The target is a bacterial mRNA interferase: MSRVREAPIAPAVRRRGEIWFADLDPIVGREQAGRRPVLIISDDTFSNGPADLVIVCPMTSTLRPIRSFVVIAPPEGGVTVPSAIMCHQVRTISVKRLIERWGAVSGATQQKVSDIVRILIP

The starting design is a 71-residue minibinder: MSDEEKADIIVDVLKFGGFSDKEIKEIMKVVAKNPDYPRYLFKVINKKQGKSDEEIEKIIKFFIIIRKQLQ

In silico complex, binder last:
């Protein structure tokens, strides 16, 4: 607390397409609880704007044959095991829940996620 | 993506959400004729999960406002 940092470095701290380890607690049910990676899908302006929010897709290593799951494999995005981006689980979370940047996914992965999210979100 | 690919994704999500084959057939009839099907679909899925109409509308309004941010 006492060591004040100016805002994270002037370049966007949080960028679309980055995977961040995040704390999704607390929750009500058994949904995507606990610490897990999330993919940032909101643009950089929003993600670094005054709302202190990001829009994310949580990820899981429990792979299912669901077309709304976009699977990536190491080393993409800094994942250590094959992982699925759950495009139907889009959430808005506080930037304070972001713990650690793992990396970024490819442009192809970002486009695939964006296409699916557009089908499912008003 | 093609309309067929979109429909496949929606059906998968509905199956994962616990909808029966009969329910899915009826939902997809509405999707096919409704230009605003993402709003309809979002409502149906969240009602299945037990969310109130008020809660659902609040979330929809939020997503409509920030929709361009998902580009």
């Amino acid at each position: 607390m006492s060591r004040v940092r100016e805002a994270p470095i002037a370049p966007a701290v949080r960028r679309r397409g980055e995977i961040w380890f995040a704390d999704l607690d607390p929750i009500v049910g058994r949904e995507q609880a606990g610490r897990r990676p999330v993919l940032i899908i909101s643009d950089d302006t929003f993600s670094n704007g005054p709302a202190d929010l990001v829009i994310v897709c949580p990820m899981t290593s429990t792979l299912r044959p669901i077309r709304s799951f976009v699977v990536i494999a190491p080393p993409e995005g800094g994942v250590t095991v094959p992982s699925a981006i759950m495009c139907h689980q889009v959430r808005t979370i506080s930037v304070k829940r972001l713990i650690e940047r793992w990396g970024a996914v490819s442009g192809a992965t970002q486009q695939k996620v964006s296409d699916i999210v557009r089908i499912l979100i008003p | 993506m093609s309309d067929e690919e979109k429909a496949d994704i929606i059906v998968d999500v509905l199956k994962f959400g616990g909808f029966s084959d009969k329910e899915i057939k009826e939902i997809m009839k509405v999707v096919a004729k409704n230009p605003d099907y993402p709003r309809y679909l979002f409502k149906v899925i969240n009602k299945k999960q037990g969310k109130s109409d008020e809660e659902i509308e609040k979330i929809i309004k939020f997503f409509i406002i920030i929709r361009k941010q998902l580009q």

The site combines a nonpolar surface, including target Ile55, Val90, Ile119, Leu120, Ile121 and Pro122, with loops bearing Arg64, Arg67 and His88. The binder meets it mainly through helices 1 and 4. All structures here are computed, so read every effect on binding as a prediction, not a measurement. Each mutant is ranked against the parent, meaning the best design so far.

What is your verdict on Gln71→Glu: a help, a hindrance, or neither? Neither, by prediction, so the parent stays. At the binder's C-terminus, glutamine hydrogen-bonds to target Arg118 and, through its backbone, to target Arg16. Glutamate trades these for a salt bridge with Arg118, apparently an even exchange.

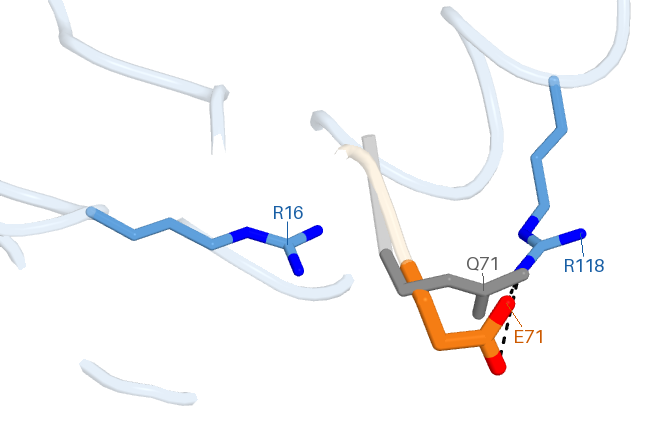
Gln71→Glu is shown beside target Arg16 and Arg118, with the old side chain gray, the new one orange and target residues blue. In every panel, a dashed line is a polar contact in that particular model; the text follows the consensus of the predictions, so the two can differ.

Could you say whether Asp8→Leu makes this a weaker binder? Not weaker; it is predicted to be stronger, and becomes the parent. In helix 1, aspartate forms a salt bridge with target Arg67, whereas leucine rests against that residue. Covering arginine's hydrocarbon stem may be worth more than a charge pair that competes with water.

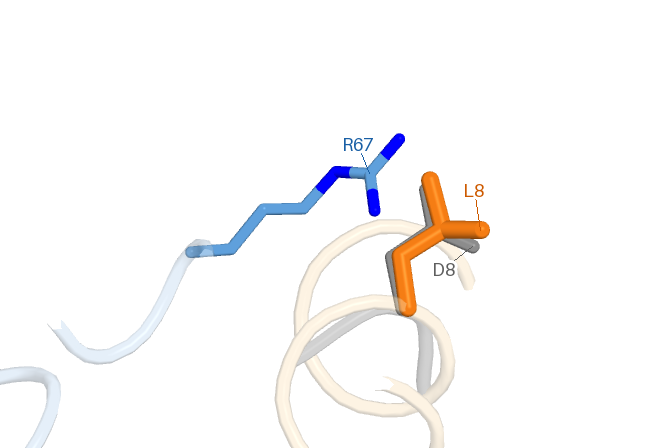
Asp8→Leu is shown with target Arg67.

Hypothetically, would Asp36→Asn with Phe63→Gly make binding worse or better? Worse, in the model. Binder loop position 36 has no lasting target contact either way. Phe63, in helix 4, lies against target Ile55, Val90 and Ile121, while glycine only grazes Ile121 and Pro122. Losing the ring is the likelier cause, though neither substitution is tested alone.

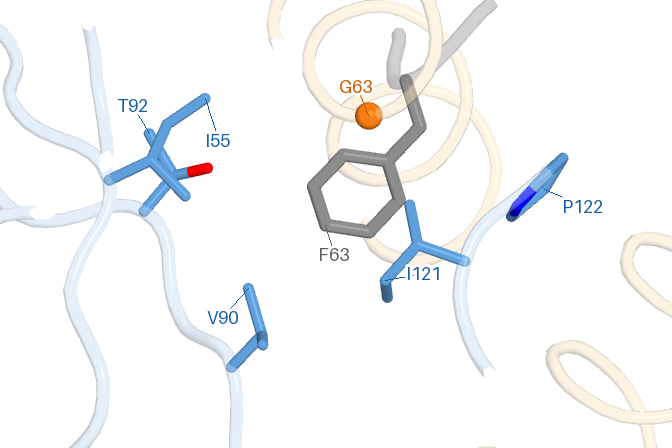
Phe63→Gly is shown among target Ile55, Val90, Ile121 and Pro122.

Would you expect Arg39→Trp to destabilise the complex? Yes, the modelled complex is less stable. In helix 3, arginine hardly reaches target Pro122, while tryptophan presses against it. However, binder Ile60 loses that proline, and binder Asp12 loses target Ile66. The bulky ring may gain its contact at the expense of others.

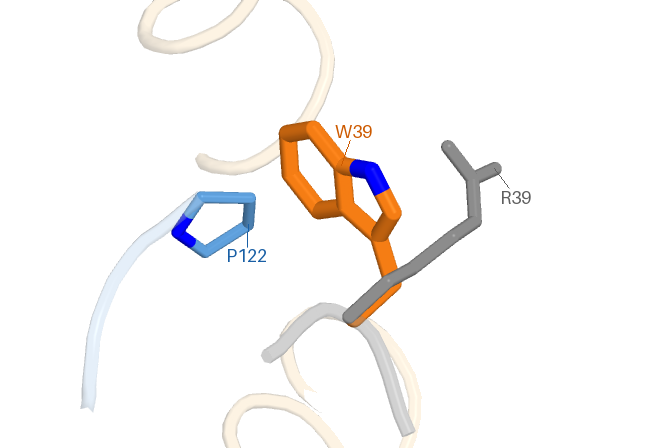
Arg39→Trp is shown with target Pro122.

Does Leu8→Glu do anything to binding at all? Yes, it weakens predicted binding, so leucine stays. Glutamate still lies against target Arg67 and even adds a salt bridge. As with aspartate, the charge pair seems not to repay the cost of shedding water.

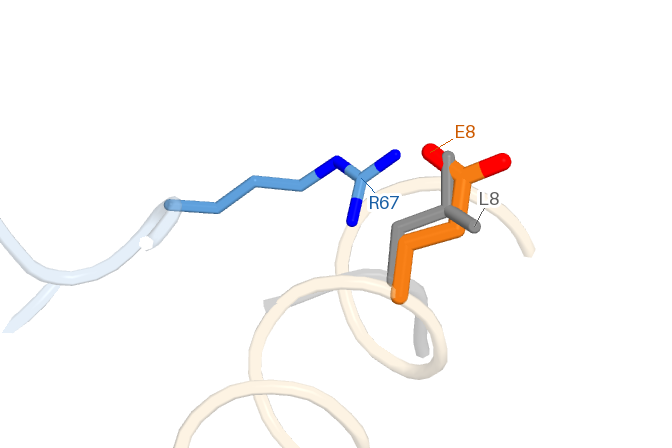
Leu8→Glu is shown with target Arg67.

Is Leu41→Val with Arg67→Val a help, a hindrance, or neither? A predicted hindrance. Shortening binder Leu41 removes its faint touch on target Ile119. The binder's Arg67 hydrogen-bonds to the backbone of target Ile121, whereas valine can only lean on that residue. Either loss could matter.

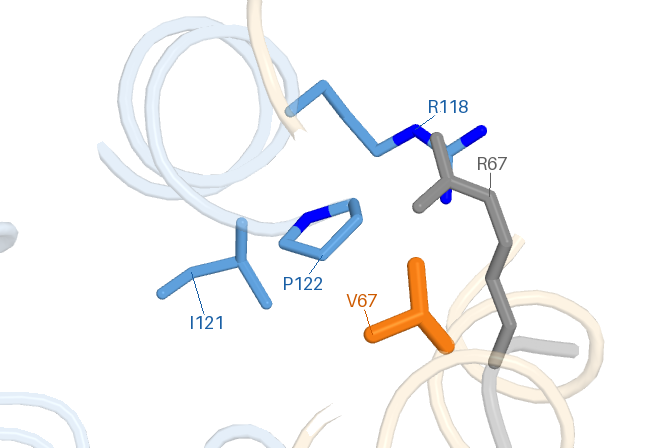
Binder Arg67→Val is shown with target Arg118, Ile121 and Pro122.

Might Asp36→Lys make this a weaker binder? Not weaker, just equivalent in the model, and the parent stays. Neither side chain holds a contact with the target from this loop, which probably explains why reversing the charge matters so little.

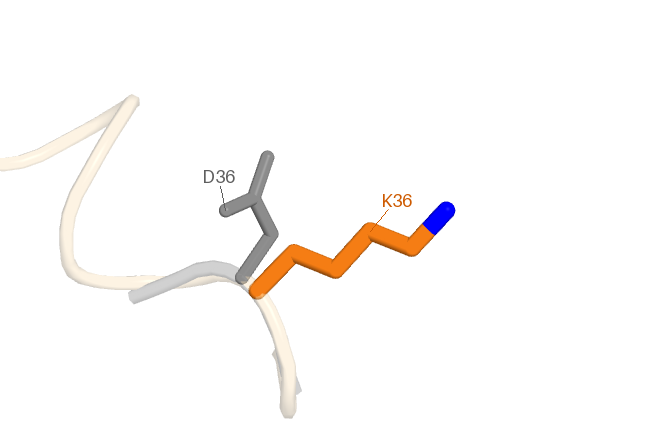
Asp36→Lys is shown, with no target residue near enough to draw.

Would Phe16→Ile with Phe63→Leu make binding worse or better? Neither, as computed, so the pair is not kept. Binder Ile16 retains target Ile66 but gives up the ring's contacts with Arg64 and His88. Binder Leu63 retains target Ile121 and exchanges Ile55 and Val90 for Pro122. Smaller hydrophobic side chains appear tolerable here, at least together.

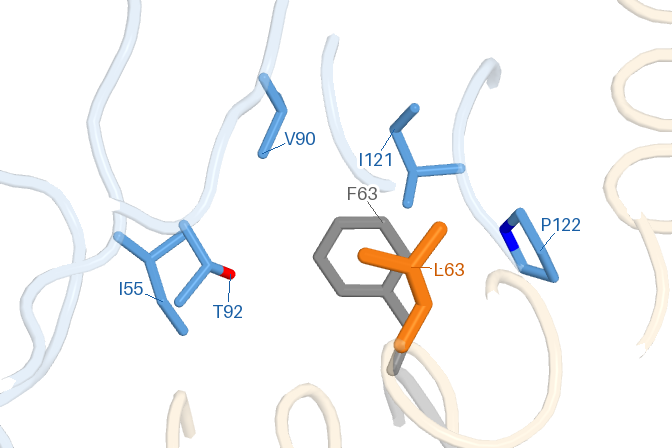
Phe63→Leu is shown among target Ile55, Val90, Ile121 and Pro122.

Would you expect Phe16→Asp with Gly17→Tyr to destabilise the complex? No, it is predicted to be stabilised, and both substitutions enter the parent. Binder Asp16 stays against target Ile66 and replaces the ring's other contacts with a salt bridge to Arg64 and a hydrogen bond to His88. Where glycine had no regular partner, binder Tyr17 lies against target His88 and hydrogen-bonds to its backbone. This mutant alone cannot divide the credit.

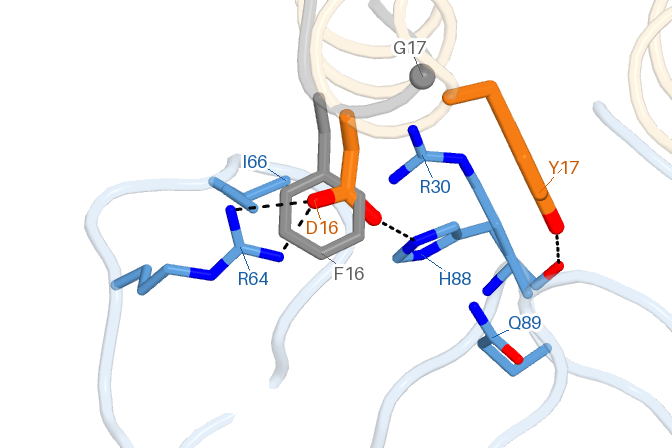
Phe16→Asp and Gly17→Tyr are shown with target Arg30, Arg64, Ile66, His88 and Gln89.

Does Lys51→Arg do anything to binding? Not really; it is modelled as neutral, and lysine stays. From a binder loop, lysine only brushes target Glu31, while arginine forms a salt bridge with it and touches target Val28. The contacts do not explain why this brings no gain.

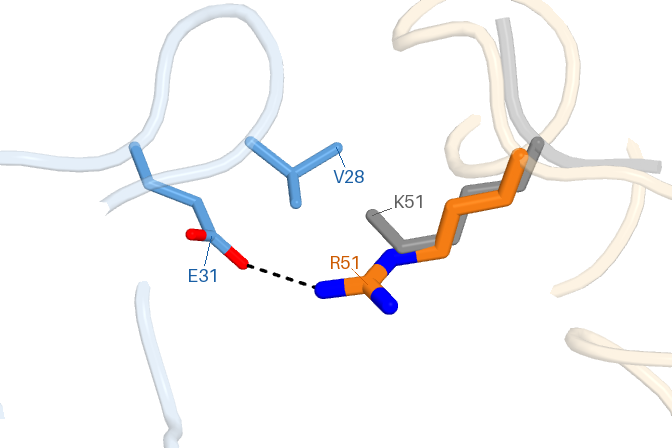
Lys51→Arg is shown with target Val28 and Glu31.

How would you judge Val13→Arg with Phe62→Pro: help, hindrance, or neither? A hindrance, by prediction. Binder Arg13 keeps valine's partners, target His88 and Leu120, and adds hydrogen bonds to their backbones. Binder Pro62 touches target Phe46 instead of Leu53 and Thr92. Proline may distort helix 4, and a partly buried charge at position 13 may also be costly.

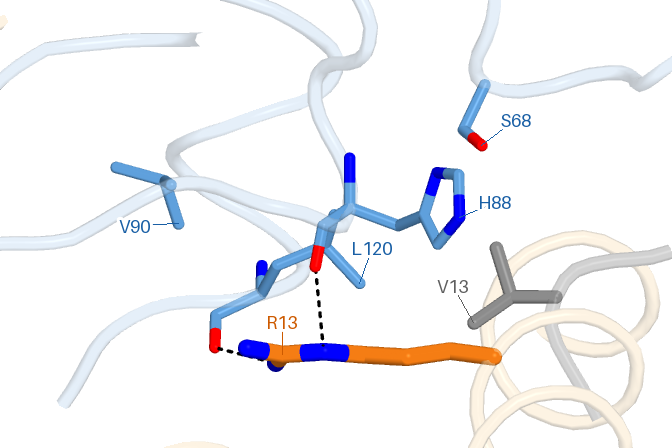
Val13→Arg is shown with target Ser68, His88, Val90 and Leu120.

Can you tell whether Leu8→Thr with Lys68→Asn gives a weaker binder? Yes, a far weaker one in the model. Threonine still meets target Arg67, and binder position 68 skims target Asp43 before and after. Binder Asp12 loses its contact with target Ile66. Threonine offers less nonpolar surface, and both new residues suit helices less well, but the contacts hardly explain so large a drop.

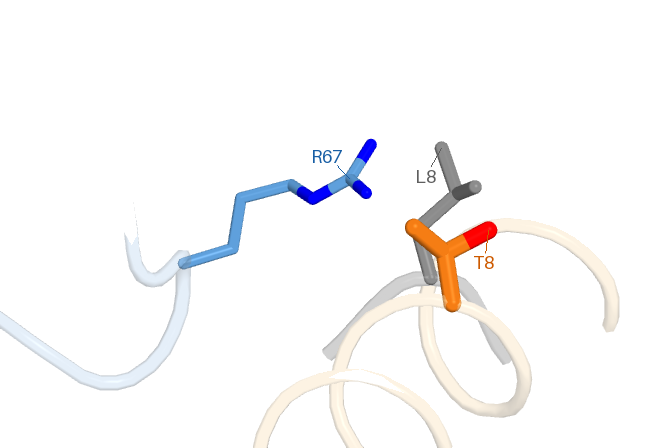
Leu8→Thr is shown with target Arg67.

Hypothetically, is binding worse or better with Lys6→His and Phe42→Val? Worse, as computed. Binder position 6 keeps its contact with target Ile119. In helix 3, Phe42 sits against target Pro122, whereas valine scarcely reaches it or Leu120, and binder Ile60 also loses that proline. Looser packing there is a plausible cause, although the histidine may contribute.

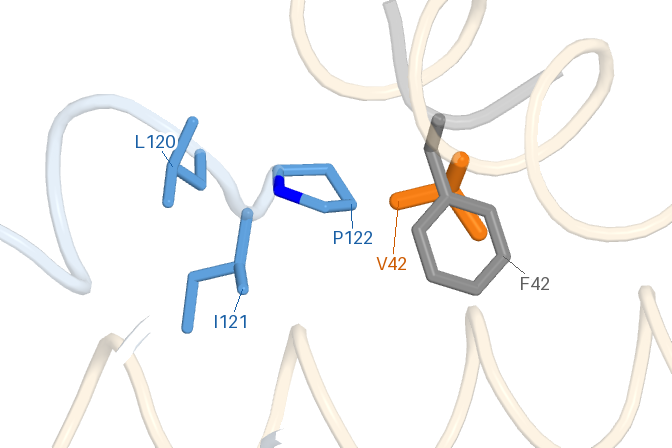
Phe42→Val is shown with target Leu120, Ile121 and Pro122.

Should Ile9→Glu with Phe63→Tyr destabilise the complex? Yes, severely, according to the prediction. In the parent, Ile9 touches target Arg67, Ser68 and Ile116, and binder Phe63 touches target Val90 and Ile121. The mutant cannot be placed reliably on the target, so its contacts are unknown. Both substitutions bring polar groups to largely nonpolar contacts, which may be the trouble.

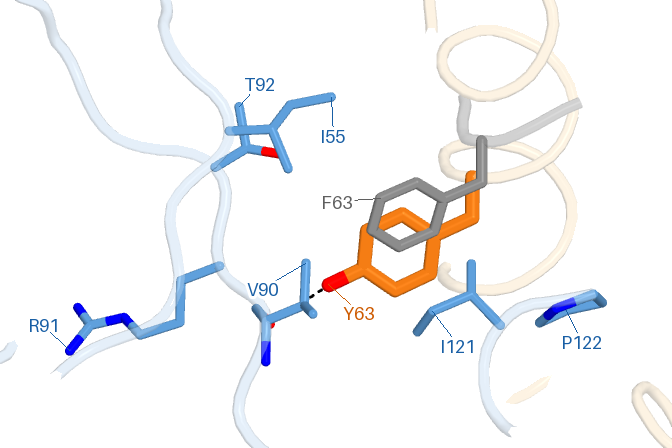
Phe63→Tyr is shown with target Ile55, Val90, Ile121 and Pro122.

Does Ile66→Leu in the binder do anything at all? Yes, it strengthens predicted binding and joins the parent. From helix 4, isoleucine touches target Phe46 and Ile55; leucine keeps Ile55, leaves Phe46, and reaches target Ile41 and Ile121. The two side chains are equal in size, so leucine's branching probably fits this hydrophobic patch better.

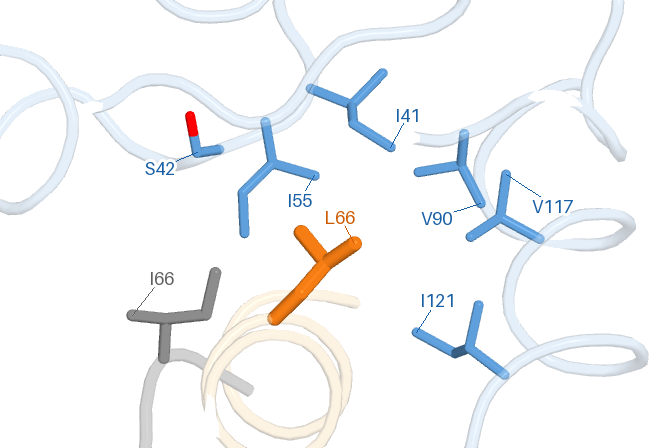
Binder Ile66→Leu is shown with target Ile41, Ile55 and Ile121, the old binder overlaid on the new pose.

What is your verdict on Leu8→Glu with Glu55→Lys? A large predicted hindrance. Glutamate again adds a salt bridge to leucine's contact with target Arg67, while binder Asp12 loses target Ile66. Binder position 55, in helix 4, has no consistent partner in either form. Leu8→Glu was unfavorable alone in an earlier parent, but the contacts leave this steeper fall unexplained.

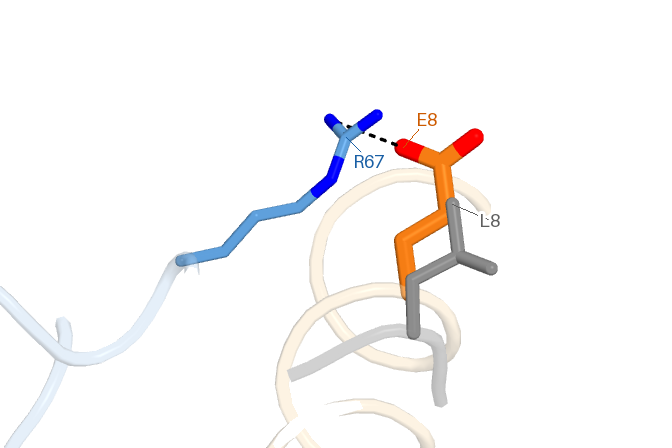
Leu8→Glu is shown beside target Arg67.

Might Asp16→Phe make the binder weaker? Not weaker, just equivalent by prediction, so the parent is unchanged. Aspartate's links to target Arg64, Ile66 and His88 give way to a ring resting on His88, and binder Tyr17 gains a hydrogen bond to target Gln89. This suggests that tyrosine supplied most of the earlier gain at positions 16 and 17.

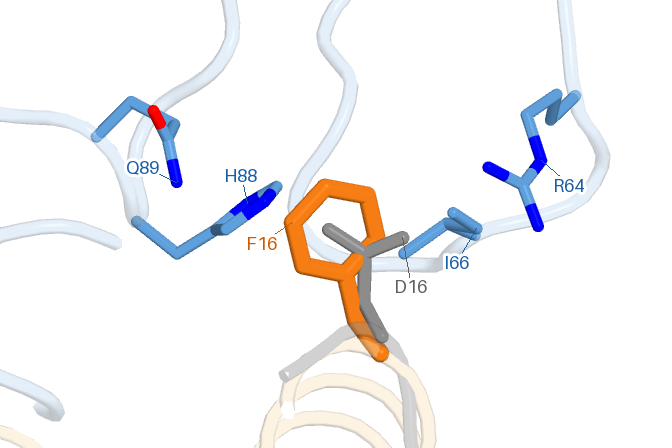
Asp16→Phe is shown with target Arg64, Ile66, His88 and Gln89.

Would Asp16→Phe together with Ile59→Glu make binding worse or better? Better, in the model, and both are kept. Binder Ile59, in helix 4, has no stable target contact, but glutamate hydrogen-bonds to the side chain and backbone of target Thr92. Binder Phe16 gives up aspartate's polar links, lies against target Arg64, Ile66 and His88, and bonds through its backbone to target Arg30. Since Asp16→Phe alone is neutral, Glu59 probably drives the gain, perhaps in cooperation with the ring.

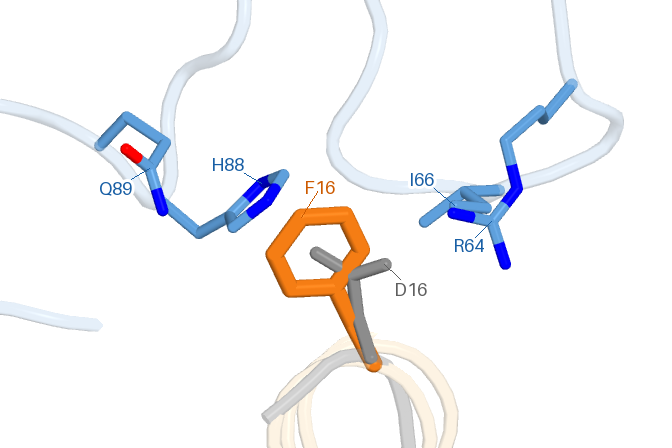
Asp16→Phe is shown beside target Arg64, Ile66, His88 and Gln89.

This mutant ranks best overall and is predicted to bind far better than the start. It carries Asp8→Leu, Gly17→Tyr, Ile59→Glu and Ile66→Leu, with position 16 back at phenylalanine.

Its sequence is: MSDEEKALIIVDVLKFYGFSDKEIKEIMKVVAKNPDYPRYLFKVINKKQGKSDEEIEKEIKFFIILRKQLQ

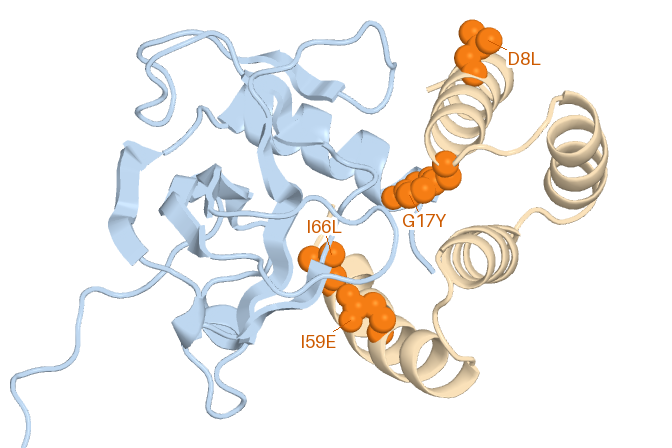
The whole final complex is shown with the target pale blue, the binder pale orange and side chains that differ from the start as orange spheres.

Against this target, the predictions favor a well-fitted hydrophobic center edged by hydrogen bonds. In binder helix 1, that means leucine at 8 against target Arg67, nonpolar side chains at 9 and 13, and tyrosine at 17 beside target His88. Position 16 accepts phenylalanine or aspartate. In helices 3 and 4, binder Phe42, Phe62, Phe63 and Leu66 cover the target's nonpolar surface, while binder Glu59 and Arg67 hydrogen-bond to target Thr92 and the Ile121 backbone, respectively.

The predictions disfavor acidic residues at binder position 8 and tryptophan at 39. Paired substitutions argue, less directly, against charges at 9 or 13, valine at 42 or 67, proline at 62, and glycine or tyrosine at 63. They also caution against choosing a residue merely for its salt bridge, which brings no predicted gain at binder positions 8, 51 or 71.